Researcher: What surface does this minibinder cover on its target, a TFIIS-type domain-containing protein from Desulfuromonadia?

Target: MKVTEKSLKLRCTELNLGVLKDTTFGIRFDRTSKGYMVELQYRDGTPSKVLIQEASASEAAAAVEGAALGAAAVKDAGTGKPEFVTRETFVRQGGERCPKCQSKDINLGHLVTGKGSITQLCSCVRCSLVWNSIFRLDDYDCGAAVQ

Starting binder: SFYMTQEDFEFFKEVLQEGGEPGEQAMIARIVNYLVDELAKSAAARKRYKPMFLEMADFLQKNATLQALLEAAQRLKEVLAQ

Structure prediction before any mutation:
């Protein structure tokens, strides 16, 4: 298949939804007046890293495939890493379950009060994970007394 | 991150309208299959995106010539029906 702007856009989409889906970055490319630019776009807000700029379609495709090969190699070496629930899921569950194995059989340790936050050391009876639950002031409610 | 946008759907239309080489259709098929896998995991995603992805599946079934892409479009319809 010839390398075109269309094939390059399709390939980046395929990689971002496939092998890169669970990684810390995605691949973005742009056409500029001087050629193509390919960059790694990080999900955590780290500034993007330009892999190549002012490139031909073939050069941009090589940069995309190089990034894909590197990500695949890292994924093969680092298997099993993200086995914890998301922050959103943990918070939605009220912190009542182990973030790894989802067991409700957890030990709730002492609360440590700081300015504007409270932390609690927790452990799971089932899988032995240790974590800190973090509580921050969210809101107030006067209940019936407000009336 | 795992969702396609309306712009991506418009791009698939452009690719197929310009002849849709077999290699391009194969890439679209793989993209749709990844989407199917992600939609299978989330009822909220299926509900939220159902109108757009049904329109995309219908378009692909009418315009694709590669069997793998036709099969991917059918799987997309099936996962959205759950």
């Amino acid at each position: 298949m010839k390398v075109t702007e269309k094939s390059l856009k399709l390939r980046c989409t395929e990689l971002n939804l496939g092998v890169l889906k669970d990684t810390t970055f995605g691949i973005r490319f742009d056409r500029t007046s001087k050629g193509y630019m390919v960059e790694l776009q990080y999900r955590d807000g780290t500034p993007s890293k330009v892999l190549i700029q002012e490139a031909s379609a073939s050069e941009a495709a090589a940069a995309v495939e190089g990034a894909a090969l590197g990500a695949a190699a890292v994924k093969d070496a680092g298997t099993g890493k993200p086995e914890f629930v998301t922050r959103e899921t943990f918070v939605r569950q009220g912190g009542e379950r182990c973030p790894k194995c989802q067991s409700k059989d957890i030990n709730l340790g002492h609360l440590v009060t700081g300015k504007g936050s409270i932390t609690q050391l927790c452990s799971c009876v089932r899988c032995s994970l240790v974590w800190n639950s973090i509580f921050r002031l969210d809101d107030y409610d006067c209940g019936a007394a407000v009336q | 991150s795992f969702y396609m946008t309306q712009e991506d759907f418009e791009f698939f239309k452009e690719v197929l309208q310009e002849g849709g080489e077999p290699g391009e259709q194969a890439m679209i098929a793989r993209i749709v299959n990844y989407l199917v896998d992600e939609l299978a995991k989330s009822a909220a995603a299926r509900k939220r995106y159902k109108p757009m992805f049904l329109e995309m599946a219908d378009f692909l079934q009418k315009n694709a010539t590669l069997q793998a892409l036709l099969e991917a479009a059918q799987r997309l319809k099936e996962v959205l029906a759950q």

Modeller: It covers a helical face, where the target's hydrophobic L10 and L17 lie among polar K6, K9, T13, E14 and K21. The binder meets it with helices 1 and 2. Every structure and outcome here is computed, not measured.

Researcher: What comes of Y3I in the binder's opening loop, with I31L in helix 2?

Modeller: Predicted affinity is far lower. Binder Y3 only grazes target L17, whereas I31 nestles against target L10, T13 and E14. Leucine's different branching may fit poorly, but the variant has no reliable pose to inspect.

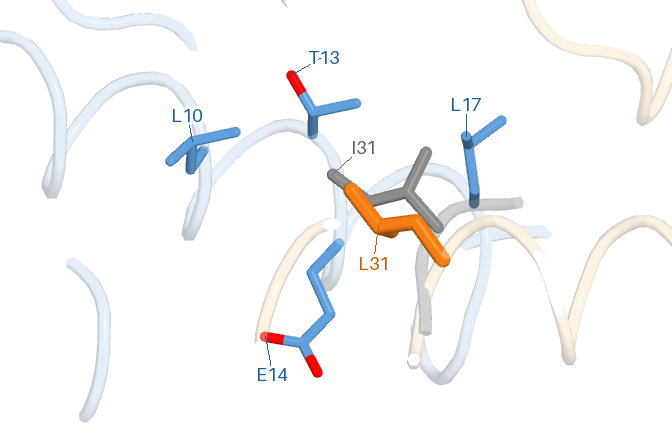
I31L beside target L10, T13, E14 and L17, with the old side chain gray, the new orange and target residues blue. Dashes in these pictures mark polar contacts in a single prediction; the text follows the consensus of the predictions, so the two can differ.

Researcher: And Y3M with E14R in helix 1?

Modeller: The ranking is about level, so the start remains the incumbent. Methionine grazes target L17 as tyrosine does. Arginine gives up the contact with target K6 and sits near the like-charged K9, with little apparent net cost.

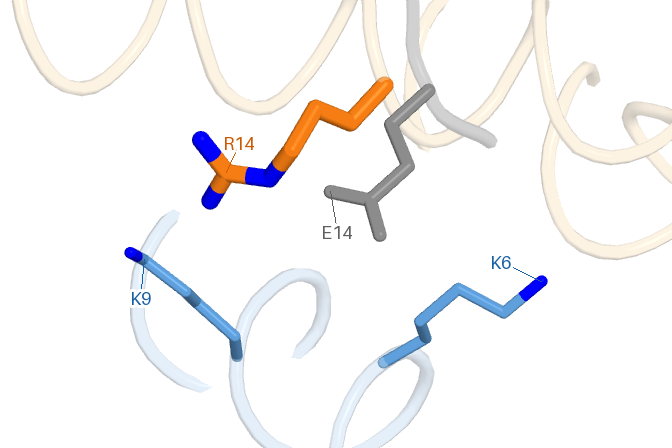
Binder E14R with target K6 and K9.

Researcher: What about M4A in the loop and F11A in helix 1?

Modeller: Computed binding goes up, making this the incumbent. Binder A11 still touches target K6 and L10 but releases K9. Binder D8 now forms a salt bridge with that lysine and a hydrogen bond to target T13. Removing the ring may make room, though M4A, which loses a faint contact with target L17, could contribute.

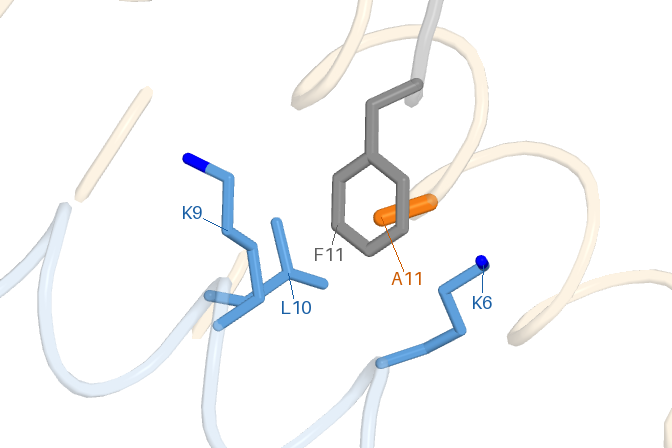
F11A with target K6, K9 and L10.

Researcher: How do D8N in helix 1 and Y34E in helix 2 fare?

Modeller: They are expected to hurt badly, and no dependable pose emerges. Asparagine lacks the charge that pairs with target K9, and glutamate replaces a ring resting on target L17 and G18. Either loss could matter.

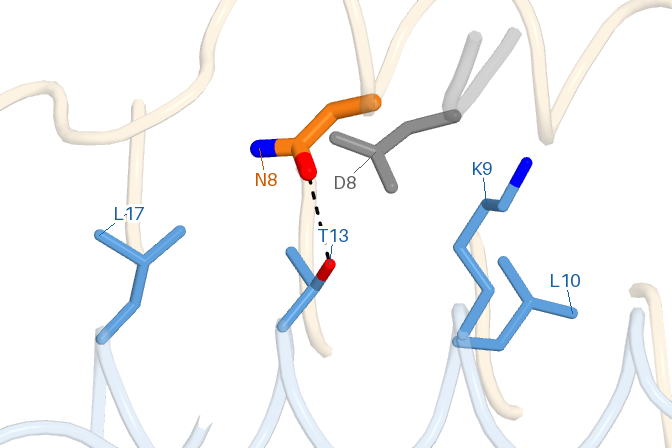
D8N with target K9, L10, T13 and L17.

Researcher: And F12N with I31M, one in each of those helices?

Modeller: That variant ranks far lower and cannot be placed with confidence. Both original side chains touch target L10, so polar asparagine and flexible methionine may disrupt its hydrophobic cover.

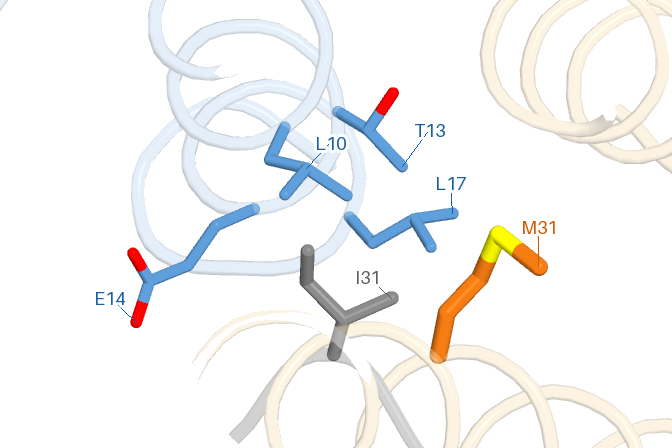
I31M with target L10, T13, E14 and L17.

Researcher: Suppose F12V, E18F, I28V and I31N come together?

Modeller: Computed binding drops steeply, leaving the pose uncertain. The valines shrink side chains around target L10, and asparagine puts an amide beside it, probably a poor match. Binder E18 only brushes target K2 in the incumbent.

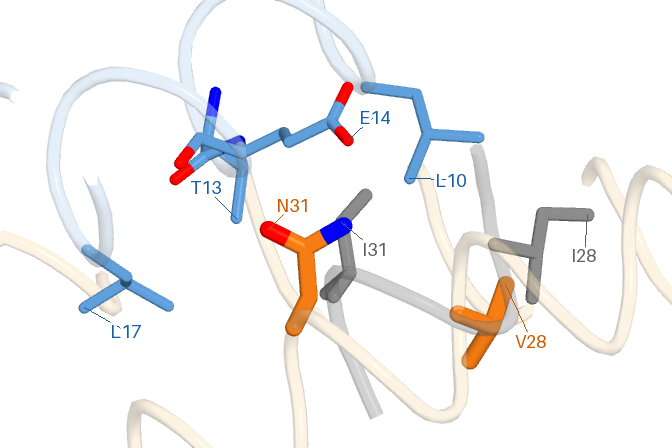
I31N and I28V with target L10, T13, E14 and L17.

Researcher: What of R30K and I31L, neighbours in helix 2?

Modeller: Predicted affinity is much lower, with no trustworthy pose. Binder R30 forms a salt bridge with target E14, which binder I31 also touches. Charge and hydrophobicity are preserved, suggesting that shape matters at one or both positions.

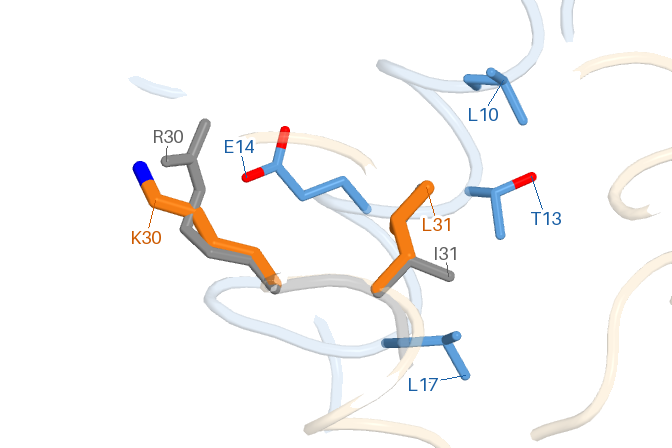
I31L and R30K laid onto the earlier design's pose, with target L10, T13, E14 and L17.

Researcher: And E7K, D8E and A11P in helix 1, plus M27V in helix 2?

Modeller: The set is expected to hurt. Binder position 8 loses its bonds to target K9 and T13, and V27 reaches target L10 and E14 but no longer R11. Neither binder K7 nor P11 holds a steady contact, and proline may distort the helix.

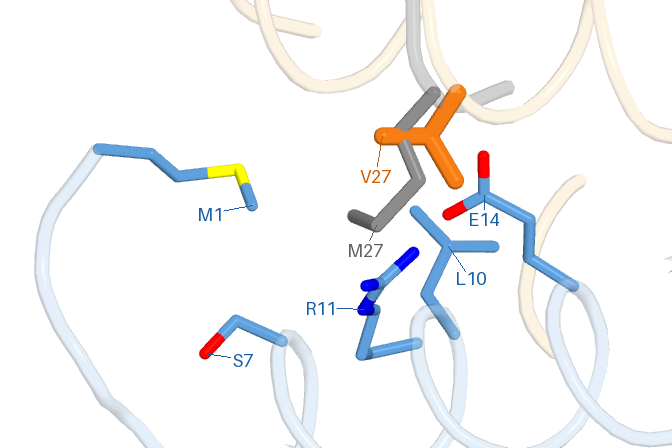
M27V with target M1, S7, L10, R11 and E14.

Researcher: Where does a variant with F2S, E7Q, V15W and Y34H rank?

Modeller: Far lower, without a credible pose. The first three positions, in the loop and helix 1, only skim the target in the incumbent. Tryptophan might crowd target K6 and L10, while the more polar histidine might cover target L17 and G18 less well.

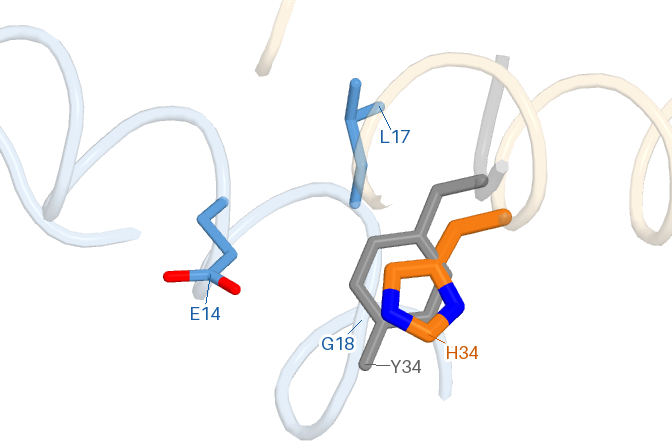
Y34H with target E14, L17 and G18.

Researcher: What happens with A11L in helix 1 and G23E in helix 2?

Modeller: Predicted affinity is higher, and both edits carry forward. Binder L11 spans target K6, K9 and L10, while E23 reaches target M1. Binder E18 regains a salt bridge with target K6, though D8 loses its own with target K9. Leucine may suit the lysines' hydrocarbon stems, but its effect is not isolated.

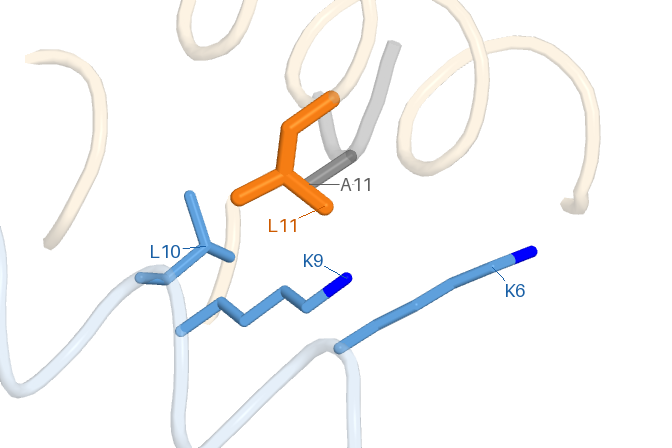
A11L with target K6, K9 and L10.

Researcher: And E7V with I28M, in the same two helices?

Modeller: This variant ranks higher and becomes the incumbent. Methionine keeps the contact with target L10, and valine grazes target L17. Elsewhere, binder Y3 settles against target L17 and K21, and binder I31 regains target L10, so the benefit may be indirect.

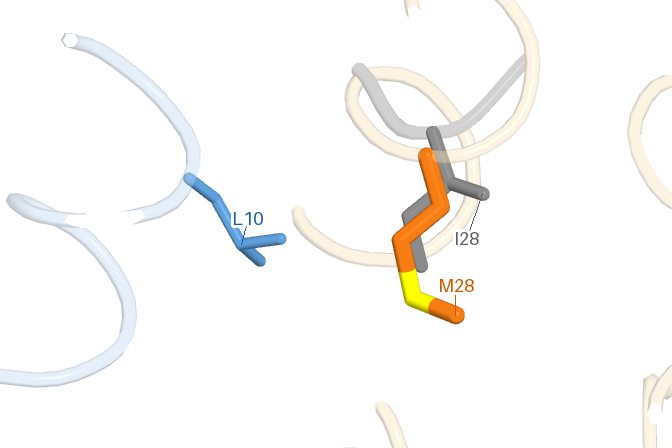
I28M with target L10.

Researcher: How about reverting with V7E and E23G, while adding L35T and D37E in helix 2?

Modeller: Together they are expected to help, and all carry forward. The edited residues make little or no target contact, with G23 just brushing target M1, so they offer no clear explanation. Binder D8 recovers its hydrogen bond to target T13, and binder F2 replaces Y3 against target K21.

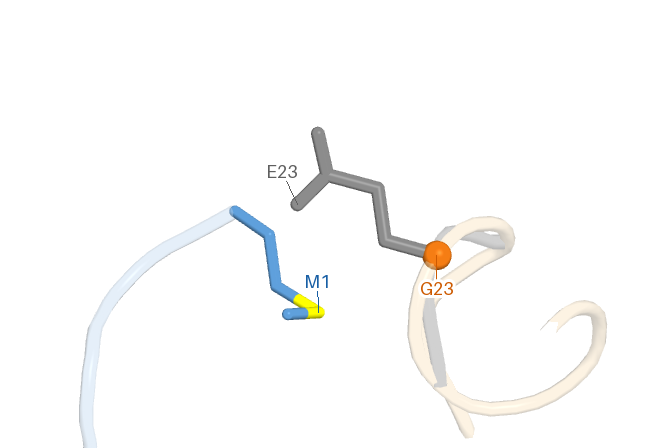
E23G with target M1, the old binder laid onto the new pose.

Researcher: What do F2P in the loop and R48E in helix 3 do?

Modeller: Computed binding hardly moves, and the incumbent stays. Proline gives up contacts with target K21, C101 and R126. Glutamate loses arginine's salt bridge to target D105 and its contact with V125. The contacts do not explain why this costs so little.

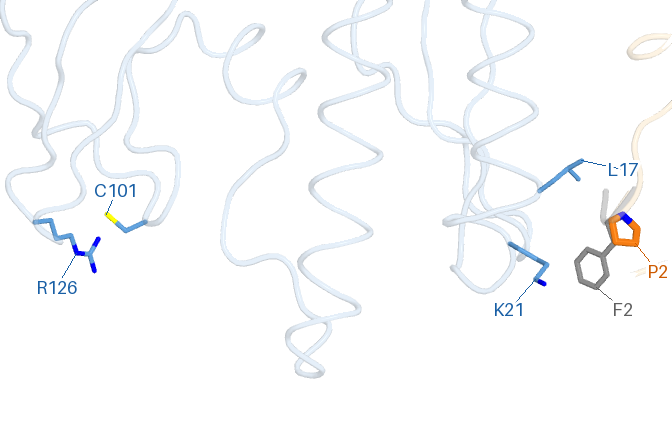
F2P with target L17, K21, C101 and R126.

Researcher: And R30K with S42V, in the loop after helix 2?

Modeller: Predicted affinity falls sharply, and the pose is unresolved. Valine cannot make serine's side-chain hydrogen bond to the backbone of target V125, and lysine may engage target E14 less well than arginine's broad guanidinium group does.

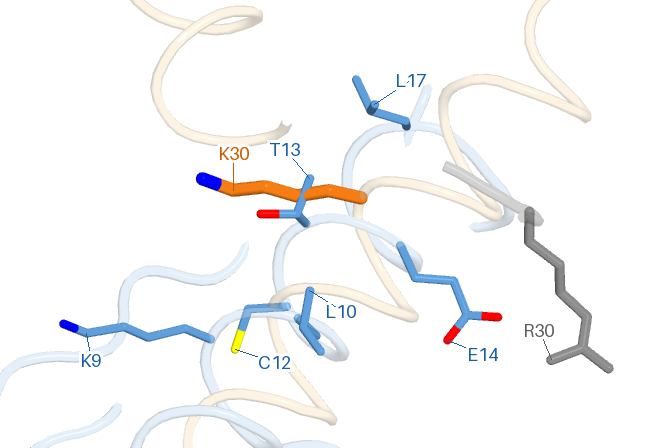
R30K laid onto the earlier design's pose, with target K9, L10, C12, T13, E14 and L17.

Researcher: What if the binder takes E14D and I31L?

Modeller: It ranks far lower. The shorter aspartate touches target K6 but loses the salt bridge. Leucine keeps target T13 and E14 while trading L10 for L17. Every variant containing I31L fares this badly, which points to that edit, although it never appears alone.

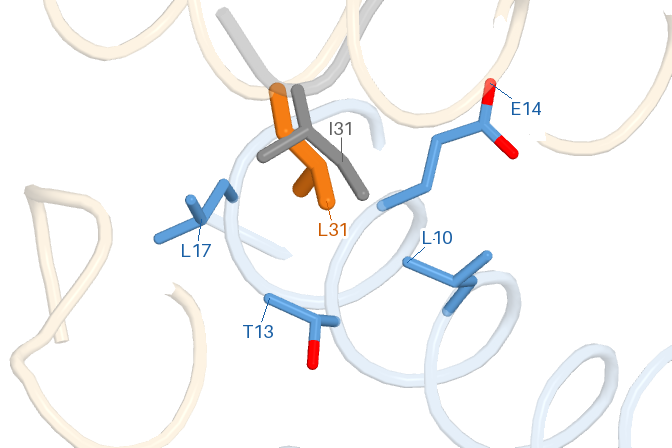
I31L with target L10, T13, E14 and L17.

Researcher: And A4E, D8F, F12V and Y34I, across the opening loop and first two helices?

Modeller: Computed binding goes down a long way, and the pose shifts. Binder E4 gains a hydrogen bond to target N16, and I34 still covers target L17 and G18. However, phenylalanine cannot hydrogen-bond to target T13, and binder positions 12 and 15 both lose their hold on target L10, which may outweigh the gain.

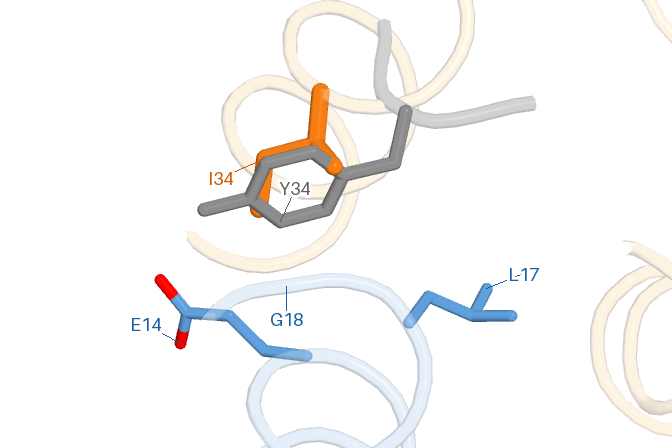
Y34I with target E14, L17 and G18.

Researcher: Which design is best overall, and what does this target want?

Modeller: The incumbent carrying M4A, F11L, I28M, L35T and D37E relative to the start, which it far outranks.

Final binder: SFYATQEDFELFKEVLQEGGEPGEQAMMARIVNYTVEELAKSAAARKRYKPMFLEMADFLQKNATLQALLEAAQRLKEVLAQ

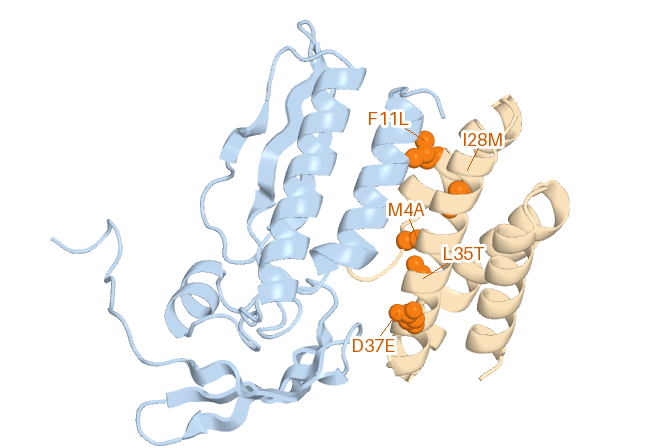
The final complex, with the target pale blue, the binder pale orange and side chains differing from the start as orange spheres.

Modeller: Its interface is confidently modelled. The predictions favor hydrophobic cover for target L10 from binder L11, F12, V15, M27, M28 and I31, with binder Y34 over target L17 and G18. Around that patch they favor polar partners: binder R30 for target E14, D8 for target T13, and the binder's E14 and E18 for target K6. Binder S42 may help by bonding to the target's backbone, whereas binder F2 and R48 appear dispensable.

The predictions argue against replacing binder I31, R30 or Y34, even with similar residues, against shrinking F12, and against proline within helix 1. Each of these cautions is inferred from edits made in combination.